# Mutating a nanobody against a YceI-like protein

The target was a lipid/polyisoprenoid-binding YceI-like domain-containing protein from Pseudomonadota.

Target sequence: MAGFSGKWDMVTKSPMGAQSSTLDLQESGGSITGSTTSPMVGTLTLENGKASGRSATWTVKMTVPMPLTLDAQVTLDSDDTFAGTVKAGAFGSWPVTGKRAS

Starting nanobody, numbered sequentially along the chain: QVQLQESGGGLVQPGGSLRLSCAASGRTISDFAMSWFRQAPGKEREFVAVAGRSGSETFYADSVQGRFTVSRDDAKNTVYLQMNSLKPEDTAVYYCAIMLIIAAGVAFDYWGQGTQVTVSS

Modelled complex:
């Protein structure tokens, strides 16, 4: 029940407004698999997903419109929320939050 | 709400140069990567270049690498695209947009109205 498995709505906070994406995660044996989906980029498969305690990391490799590797590191705040950062290659790190989808 | 306004387009001969500007209002852009796209008639909007926060990194589409330079002046809340060695294939409406980092990738939003660049002999 608890943990990272399930569907999540992720929001990247910015002064300009919010952008959202969805995650469909499966956690098993300390590994995380799944996919992410956003309107502009489509669906991308997670790579190297790992969970330890209340924290998780994964990688997403984007190729369109440009090649970019995204490395996420998040920690559960509750059974239904997480917070963390996404490192977008040389563009730096950005805060993200997630809320379990109903 | 942020608004972006492009300027500096025009008619230029092949081999010529133009400098585009993208002025932002409503919010400062210093915390965001800023991007340029272009759209030729009947074609999809195509990525051109992106400038990271405070000039940390840049990235260019292969078709413009070595000819175009993106830069920014955060004090003026403005991004620039210097276009050199222009070719007829560069003819398009050029747009700037804010690049937002999301968990699944990036999003491009807050598009300007665009500025026309025409490269014609």
């Amino acid at each position: 029940m608890a943990g990272f498995s399930g569907k999540w709505d992720m929001v990247t906070k910015s002064p300009m407004g919010a952008q959202s994406s969805t995650l469909d995660l499966q956690e098993s044996g300390g590994s995380i698999t799944g996919s992410t989906t956003s309107p502009m980029v489509g669906t991308l498969t997670l790579e190297n997903g790992k969970a330890s305690g209340r924290s998780a990391t994964w990688t997403v490799k984007m190729t369109v419109p440009m090649p970019l590797t995204l490395d996420a590191q998040v920690t559960l705040d509750s059974d239904d929320t997480f917070a963390g950062t996404v490192k977008a290659g040389a563009f730096g790190s950005w805060p993200v939050t997630g809320k379990r989808a109903s | 709400q942020v608004q972006l306004q492009e300027s500096g387009g025009g008619l230029v001969q092949p081999g010529g140069s133009l400098r585009l500007s993208c002025a932002a209002s409503g919010r400062t852009i210093s915390d965001f990567a800023m991007s340029w796209f272009r759209q030729a008639p009947g074609k999809e909007r195509e990525f051109v270049a992106v400038a990271g926060r405070s000039g940390s990194e840049t990235f260019y589409a292969d078709s413009v690498q070595g000819r175009f330079t993106v830069s920014r002046d955060d004090a003026k809340n403005t991004v620039y695209l210097q276009m050199n060695s222009l070719k007829p294939e560069d003819t398009a409406v050029y747009y700037c947009a804010i690049m937002l980092i999301i968990a699944a990738g990036v999003a491009f939003d807050y598009w300007g109205q665009g500025t026309q660049v025409t490269v014609s002999s």

All structures and binding outcomes here were predicted computationally, and none was measured.

## F59I/I98L/A107L/Y110P

The first design changed four binder residues. Phe59 in CDR2 lay against target Met66 and Pro67. In CDR3, Ile98 and Tyr110 touched target Met16, Tyr110 also hydrogen-bonded to its backbone, and Ala107 had no steady partner.

With these mutations, the binder was predicted to hold the target more tightly, and it became the reference, the design on which further mutations were built and judged. Ile59 met target Met66 and Phe91, Leu107 reached Gln19 and Met40, and binder Met99 gained Met66. Leu98 and Pro110 made no consistent contact. New hydrophobic packing may have outweighed the losses at Met16, but this design alone could not apportion credit.

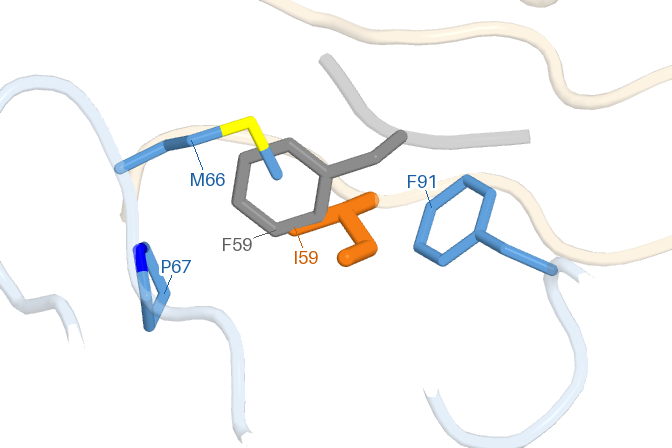
F59I beside target Met66, Pro67 and Phe91, with the old side chain gray, the new one orange and target residues blue. Here and below, any dashes link polar atoms that lie close in one sampled model; the text goes by what most predictions agree on, which may be fewer bonds.

## I102V

Ile102 in the binder's CDR3 rested against target Thr12 and Gln19. Shortening it to valine severely compromised predicted affinity, and the mutation was dropped. Val102 kept Gln19 but no longer reached Thr12. Valine is only one carbon smaller, which suggests a closely fitted site.

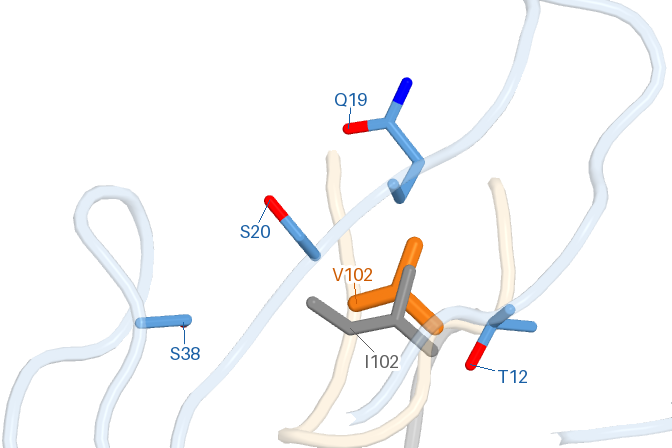
I102V with target Thr12, Gln19, Ser20 and Ser38.

## S56G

Ser56 in CDR2 only grazed target Ala90. The glycine variant performed worse than the reference in the prediction, so serine stayed. Gly56 had no stable contact with the target. So faint a lost contact explains little, though glycine may have made the loop more flexible.

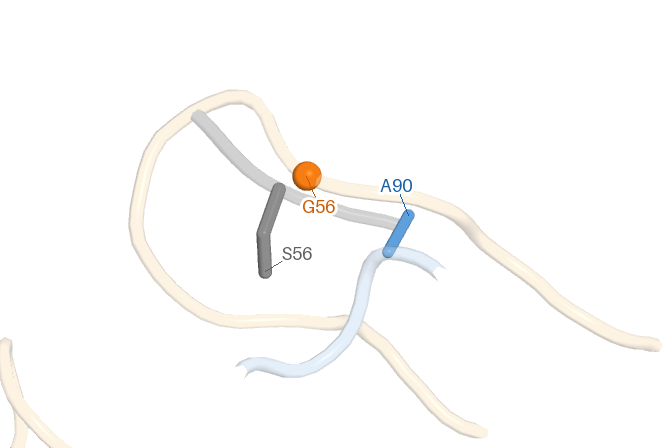
S56G near target Ala90.

## L100N

Leu100 in CDR3, which leaned on target Met16, became asparagine. The computed result pointed to a probable loss in affinity, and leucine was retained. Asn100 still touched Met16, as binder Leu98 now did, while binder Ile101 lost target Phe91. A polar amide was probably a poorer partner than leucine for the greasy methionine side chain.

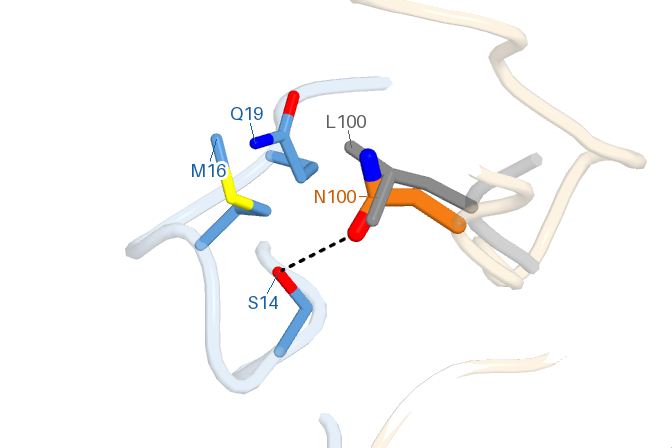
L100N with target Ser14, Met16 and Gln19.

## S56E/L100T/A103N/A104L

Before these mutations, binder Ser56 brushed target Ala90, Leu100 touched Met16, and Ala104 sat against Thr36 and Ser38. Binder Ala103 contacted target Met10 and Val86, with a backbone hydrogen bond to Thr12.

Versus the reference, this design was predicted to bind far worse, and it was discarded. It could not be placed reliably on the target, leaving no contacts to interpret. Enlarging two adjacent alanines may have crowded CDR3, but no single mutation could be blamed.

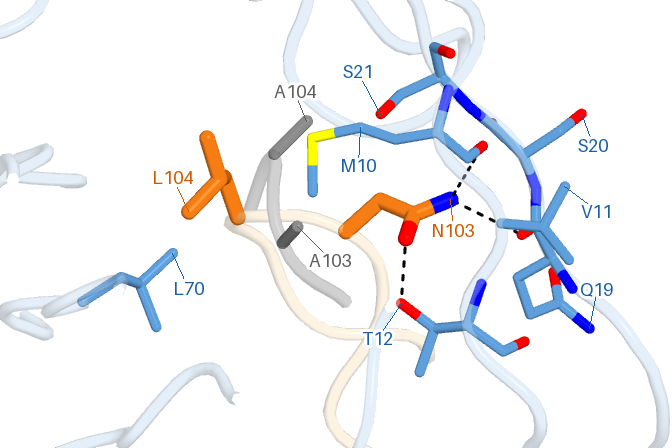
A103N and A104L with target residues including Met10, Thr12, Gln19 and Ser21.

## A103F

This design replaced only binder Ala103, the neighbor of target Met10 and Val86, with phenylalanine. Predicted affinity decreased sharply relative to the reference, so alanine remained. No trustworthy binding pose emerged. An aromatic ring suits hydrophobic surroundings chemically, but it probably needed more room than this site offered.

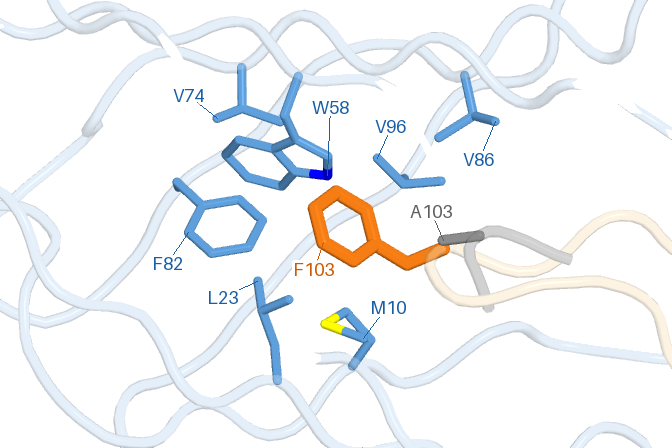
A103F among target Met10, Leu23, Trp58, Val74, Phe82, Val86 and Val96.

## I59M

Binder Ile59, in contact with target Met66 and Phe91, became methionine. The modelled binder held the target more loosely, and the reference stood. Met59 kept both partners and added target Pro67, so lost contacts did not explain the result. A flexible methionine may have cost more to fix in place than a compact, branched isoleucine.

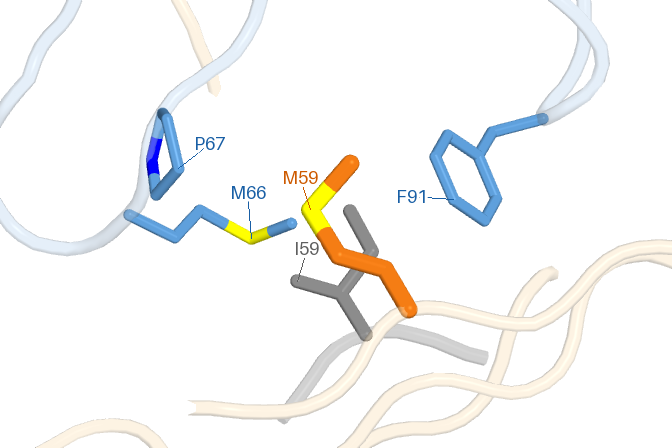
I59M beside target Met66, Pro67 and Phe91.

## I59F

Here Ile59, still against target Met66 and Phe91, reverted to the original phenylalanine. The mutation compromised predicted affinity and was not kept. Phe59 touched only Phe91, and binder Met99 also lost target Met66. This reversion isolated one part of the first design and showed that the prediction favored isoleucine, perhaps because its shape fitted the patch better than a flat ring.

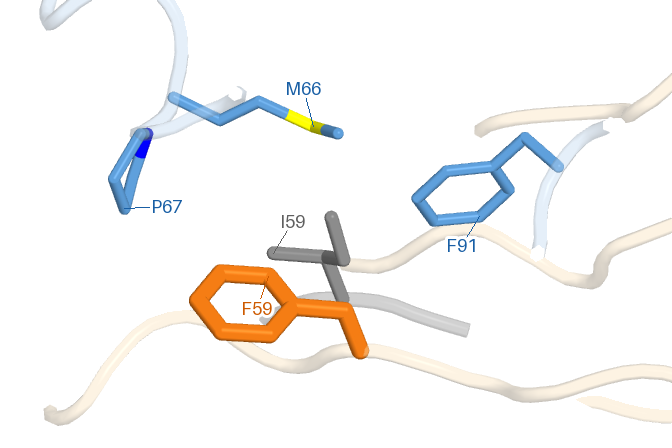
I59F beside target Met66, Pro67 and Phe91.

## R27A

Arg27 in CDR1 donated a hydrogen bond to the backbone of target Pro15. The alanine variant was predicted to perform worse than the reference and was set aside. Ala27 made no lasting contact, probably because a methyl group could neither span the gap nor form the bond.

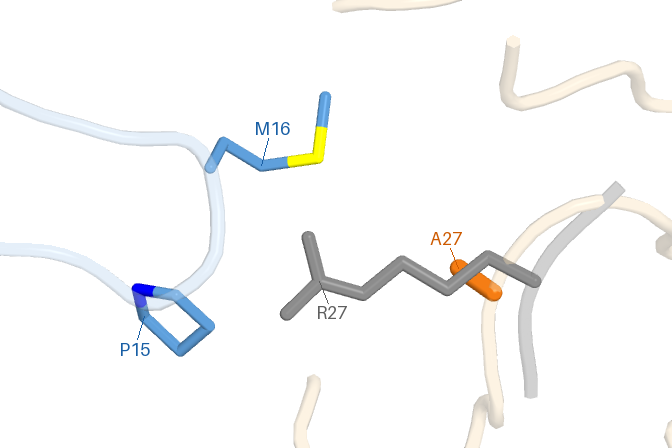
R27A near target Pro15 and Met16.

## L98I

Leu98, at the base of CDR3, had no consistent target contact and was returned to the starting isoleucine. The prediction read as a probable gain in affinity, making this the new reference.

Ile98 had no steady partner either. Elsewhere, binder Phe47 gained target Pro65, and binder Ile101 lost Phe91. The contacts gave no clear explanation, although a beta-branched residue may have steadied the loop's base. The first design had evidently improved while carrying an unhelpful mutation.

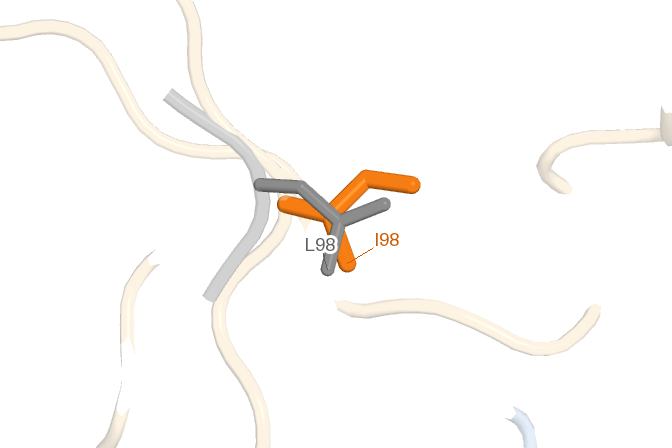
L98I, with no target residue close enough to be drawn.

## I59F alongside Ile98

With Ile98 restored, phenylalanine again replaced binder Ile59 at target Met66 and Phe91. Versus the new reference, the design was computed to bind far worse, and isoleucine stayed.

This time Phe59 touched Met66 and Pro67 but missed Phe91. In neither reversion did the ring bridge Met66 and Phe91. Methionine had bridged them and still fallen short, so isoleucine's shape probably mattered as well as its reach.

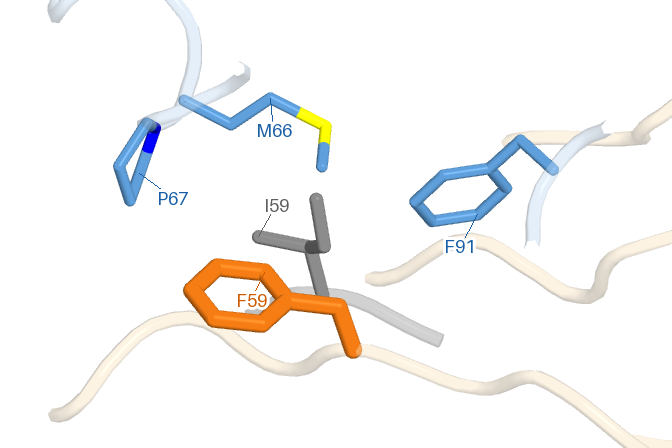
I59F with target Met66, Pro67 and Phe91.

## I102L

Binder Ile102, against target Thr12 and Gln19, was exchanged for its isomer leucine. Predicted affinity fell relative to the reference, and the mutation was rejected. Leu102 kept both partners, but among other changes, binder Ile101 lost target Trp94 and binder Phe108 lost Met40. Moving the branch point may have disturbed how the rest of CDR3 settled.

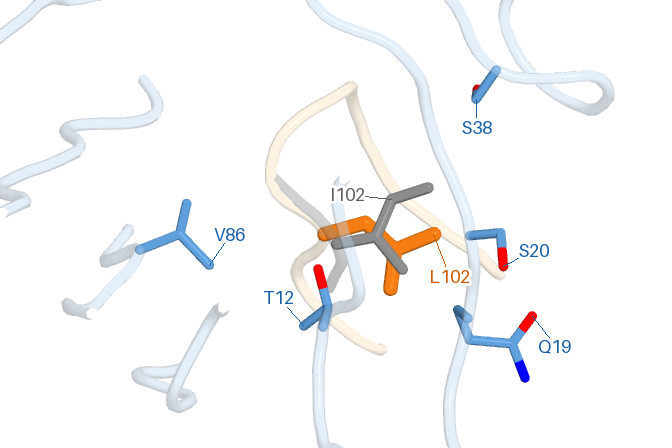
I102L with target Thr12, Gln19, Ser20, Ser38 and Val86.

## F32Y

Phe32 in CDR1 lay against target Pro15 and Met16. With tyrosine there, the binder was predicted to grip the target more tightly, and this design became the reference.

The pose shifted, leaving Tyr32 on Pro15. Binder Ala33 gained target Trp94, framework Phe37 reached target Met40, and binder Arg53 hydrogen-bonded to the backbone of Ser93. In exchange, binder Arg27 lost its bond to Pro15, Leu100 left Met16, and Ile102 left Gln19. The added hydroxyl showed no hydrogen bond to the target, so the benefit probably came from reseating the interface.

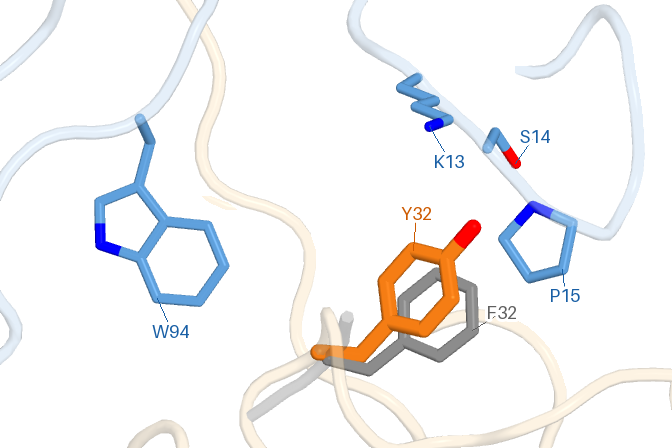
F32Y with target Lys13, Ser14, Pro15 and Trp94, the old binder laid onto the new pose.

## G52S/I102F/A104E/D109E

In the new pose, Gly52 in CDR2 skimmed target Phe91. In CDR3, Ile102 touched target Met10, Ala104 touched Met10 and Leu23, and Asp109 rested on Met16. Together, the four mutations greatly reduced predicted affinity, and none was kept.

The pose moved again. Ser52 met target Ala90 and Phe91, Phe102 met Thr12, Gln19 and Met40, and Glu109 scarcely reached Met16. Glu104 hydrogen-bonded to target Ser21 and no longer touched Met10 or Leu23. Added bulk and charge may have displaced CDR3 from its hydrophobic seat, though the individual effects could not be separated.

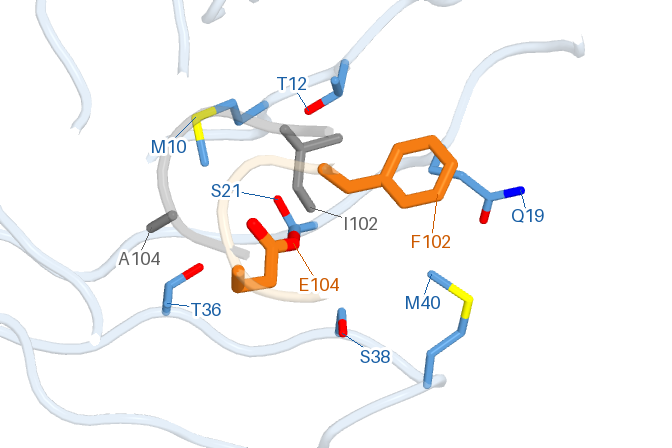
A104E and I102F with target residues including Met10, Thr12, Gln19, Ser21 and Met40.

## A103L

Binder Ala103 now nestled against target Met10, Phe82 and Val96, with a backbone hydrogen bond to Trp58. The leucine variant performed far worse than the reference in the prediction and was dropped.

Leu103 touched all those residues, plus target Ala72 and Val86. However, the hydrogen bond disappeared, and binder Met99, Ile101 and Ala104 lost target Phe91, Val86 and Leu23, respectively. As with phenylalanine, the side chain was probably too large, gaining its own contacts at its neighbors' expense.

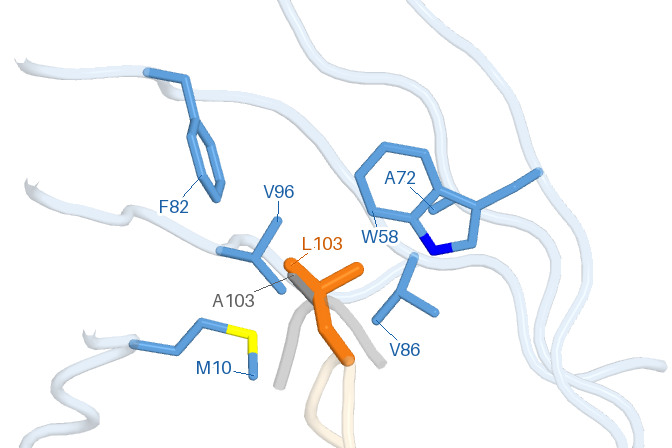
A103L among target Met10, Trp58, Ala72, Phe82, Val86 and Val96.

## F108P

Phe108 in CDR3, which spanned target Met40 and Pro65, became proline. The calculation indicated a probable large loss in affinity, so phenylalanine stayed. Pro108 kept only Pro65, the pose shifted, and binder framework residues Phe37 and Phe47 lost Met40 and Pro65, respectively. Removing the aromatic ring likely broke up a hydrophobic cluster, and proline may also have strained the backbone.

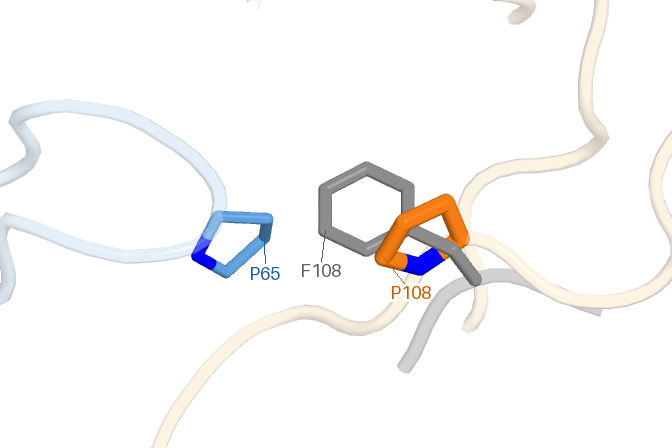
F108P near target Pro65, the old binder laid onto the new pose.

## R27K

Binder Arg27, by now only in glancing contact with target Pro15, became lysine. The design was predicted to bind about as well as the reference, which stayed unchanged. Lys27 rested against Pro15. With arginine's hydrogen bond already gone in this pose, another long, positive side chain was apparently an adequate substitute.

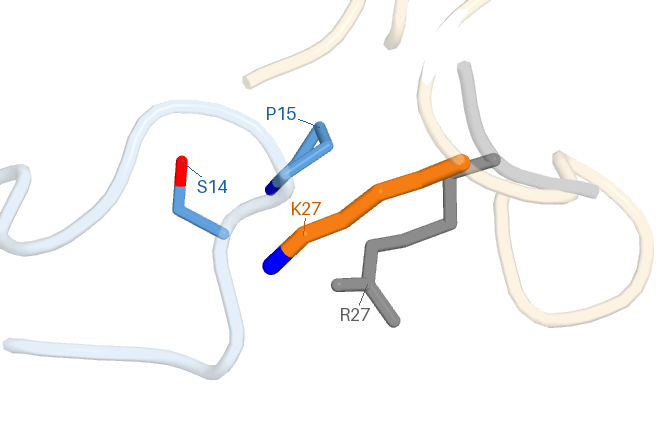
R27K near target Ser14 and Pro15.

## I101R

Ile101 in CDR3 sat against target Val86, Ala88 and Trp94. With arginine in its place, predicted affinity dropped far below that of the reference, and the mutation was discarded. The complex could not be modelled with confidence. A long, charged side chain was probably too costly to bury among these nonpolar residues.

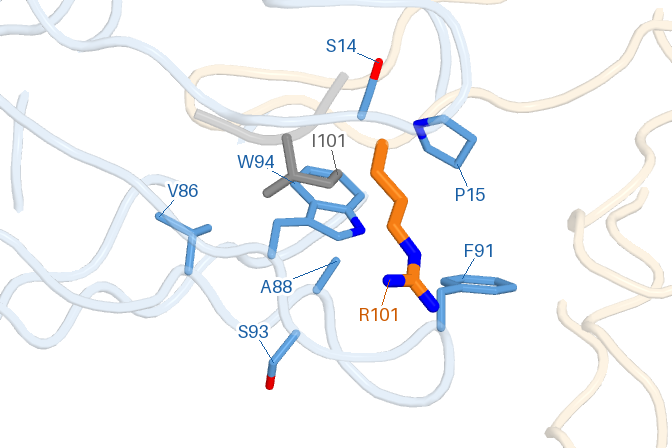
I101R with target residues including Val86, Ala88, Phe91 and Trp94.

## F32Y/F59I/A107L/Y110P and what the target wants

The best design overall carried F32Y/F59I/A107L/Y110P. It was predicted to bind far better than the starting nanobody, with a confidently modelled interface.

Final sequence: QVQLQESGGGLVQPGGSLRLSCAASGRTISDYAMSWFRQAPGKEREFVAVAGRSGSETIYADSVQGRFTVSRDDAKNTVYLQMNSLKPEDTAVYYCAIMLIIAAGVLFDPWGQGTQVTVSS

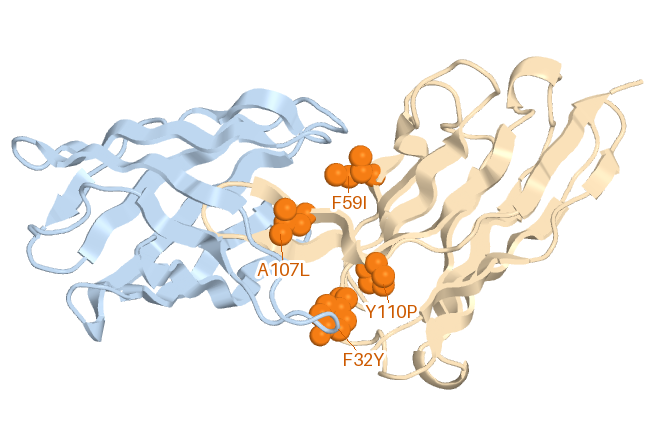
The whole final complex, with the target pale blue, the binder pale orange and side chains that differ from the start as orange spheres.

The predictions favored a hydrophobic, closely fitted CDR3. Binder Ile101 covered target Val86, Ala88 and Trp94, Ala103 fitted among Met10, Phe82 and Val96, and Phe108 joined framework Phe37 and Phe47 around target Met40 and Pro65. In the earlier pose, isoleucine beat valine and leucine at binder position 102, and leucine beat asparagine at 100. Leu107 and Pro110 were never tested alone, so their contributions remained uncertain.

Around that core, the predictions preferred binder Ile59 beside target Phe91, Tyr32 beside Pro15, Ile98 at the loop's base and serine over glycine at 56. At binder position 27, lysine matched arginine in the final pose, whereas alanine had fallen short in the earlier one. The clearest things to avoid were bulk at 103, arginine at 101, a shorter side chain at 102, phenylalanine at 59 and proline at 108. On this target, side chains of suitable size and shape did more for predicted binding than simply touching more residues.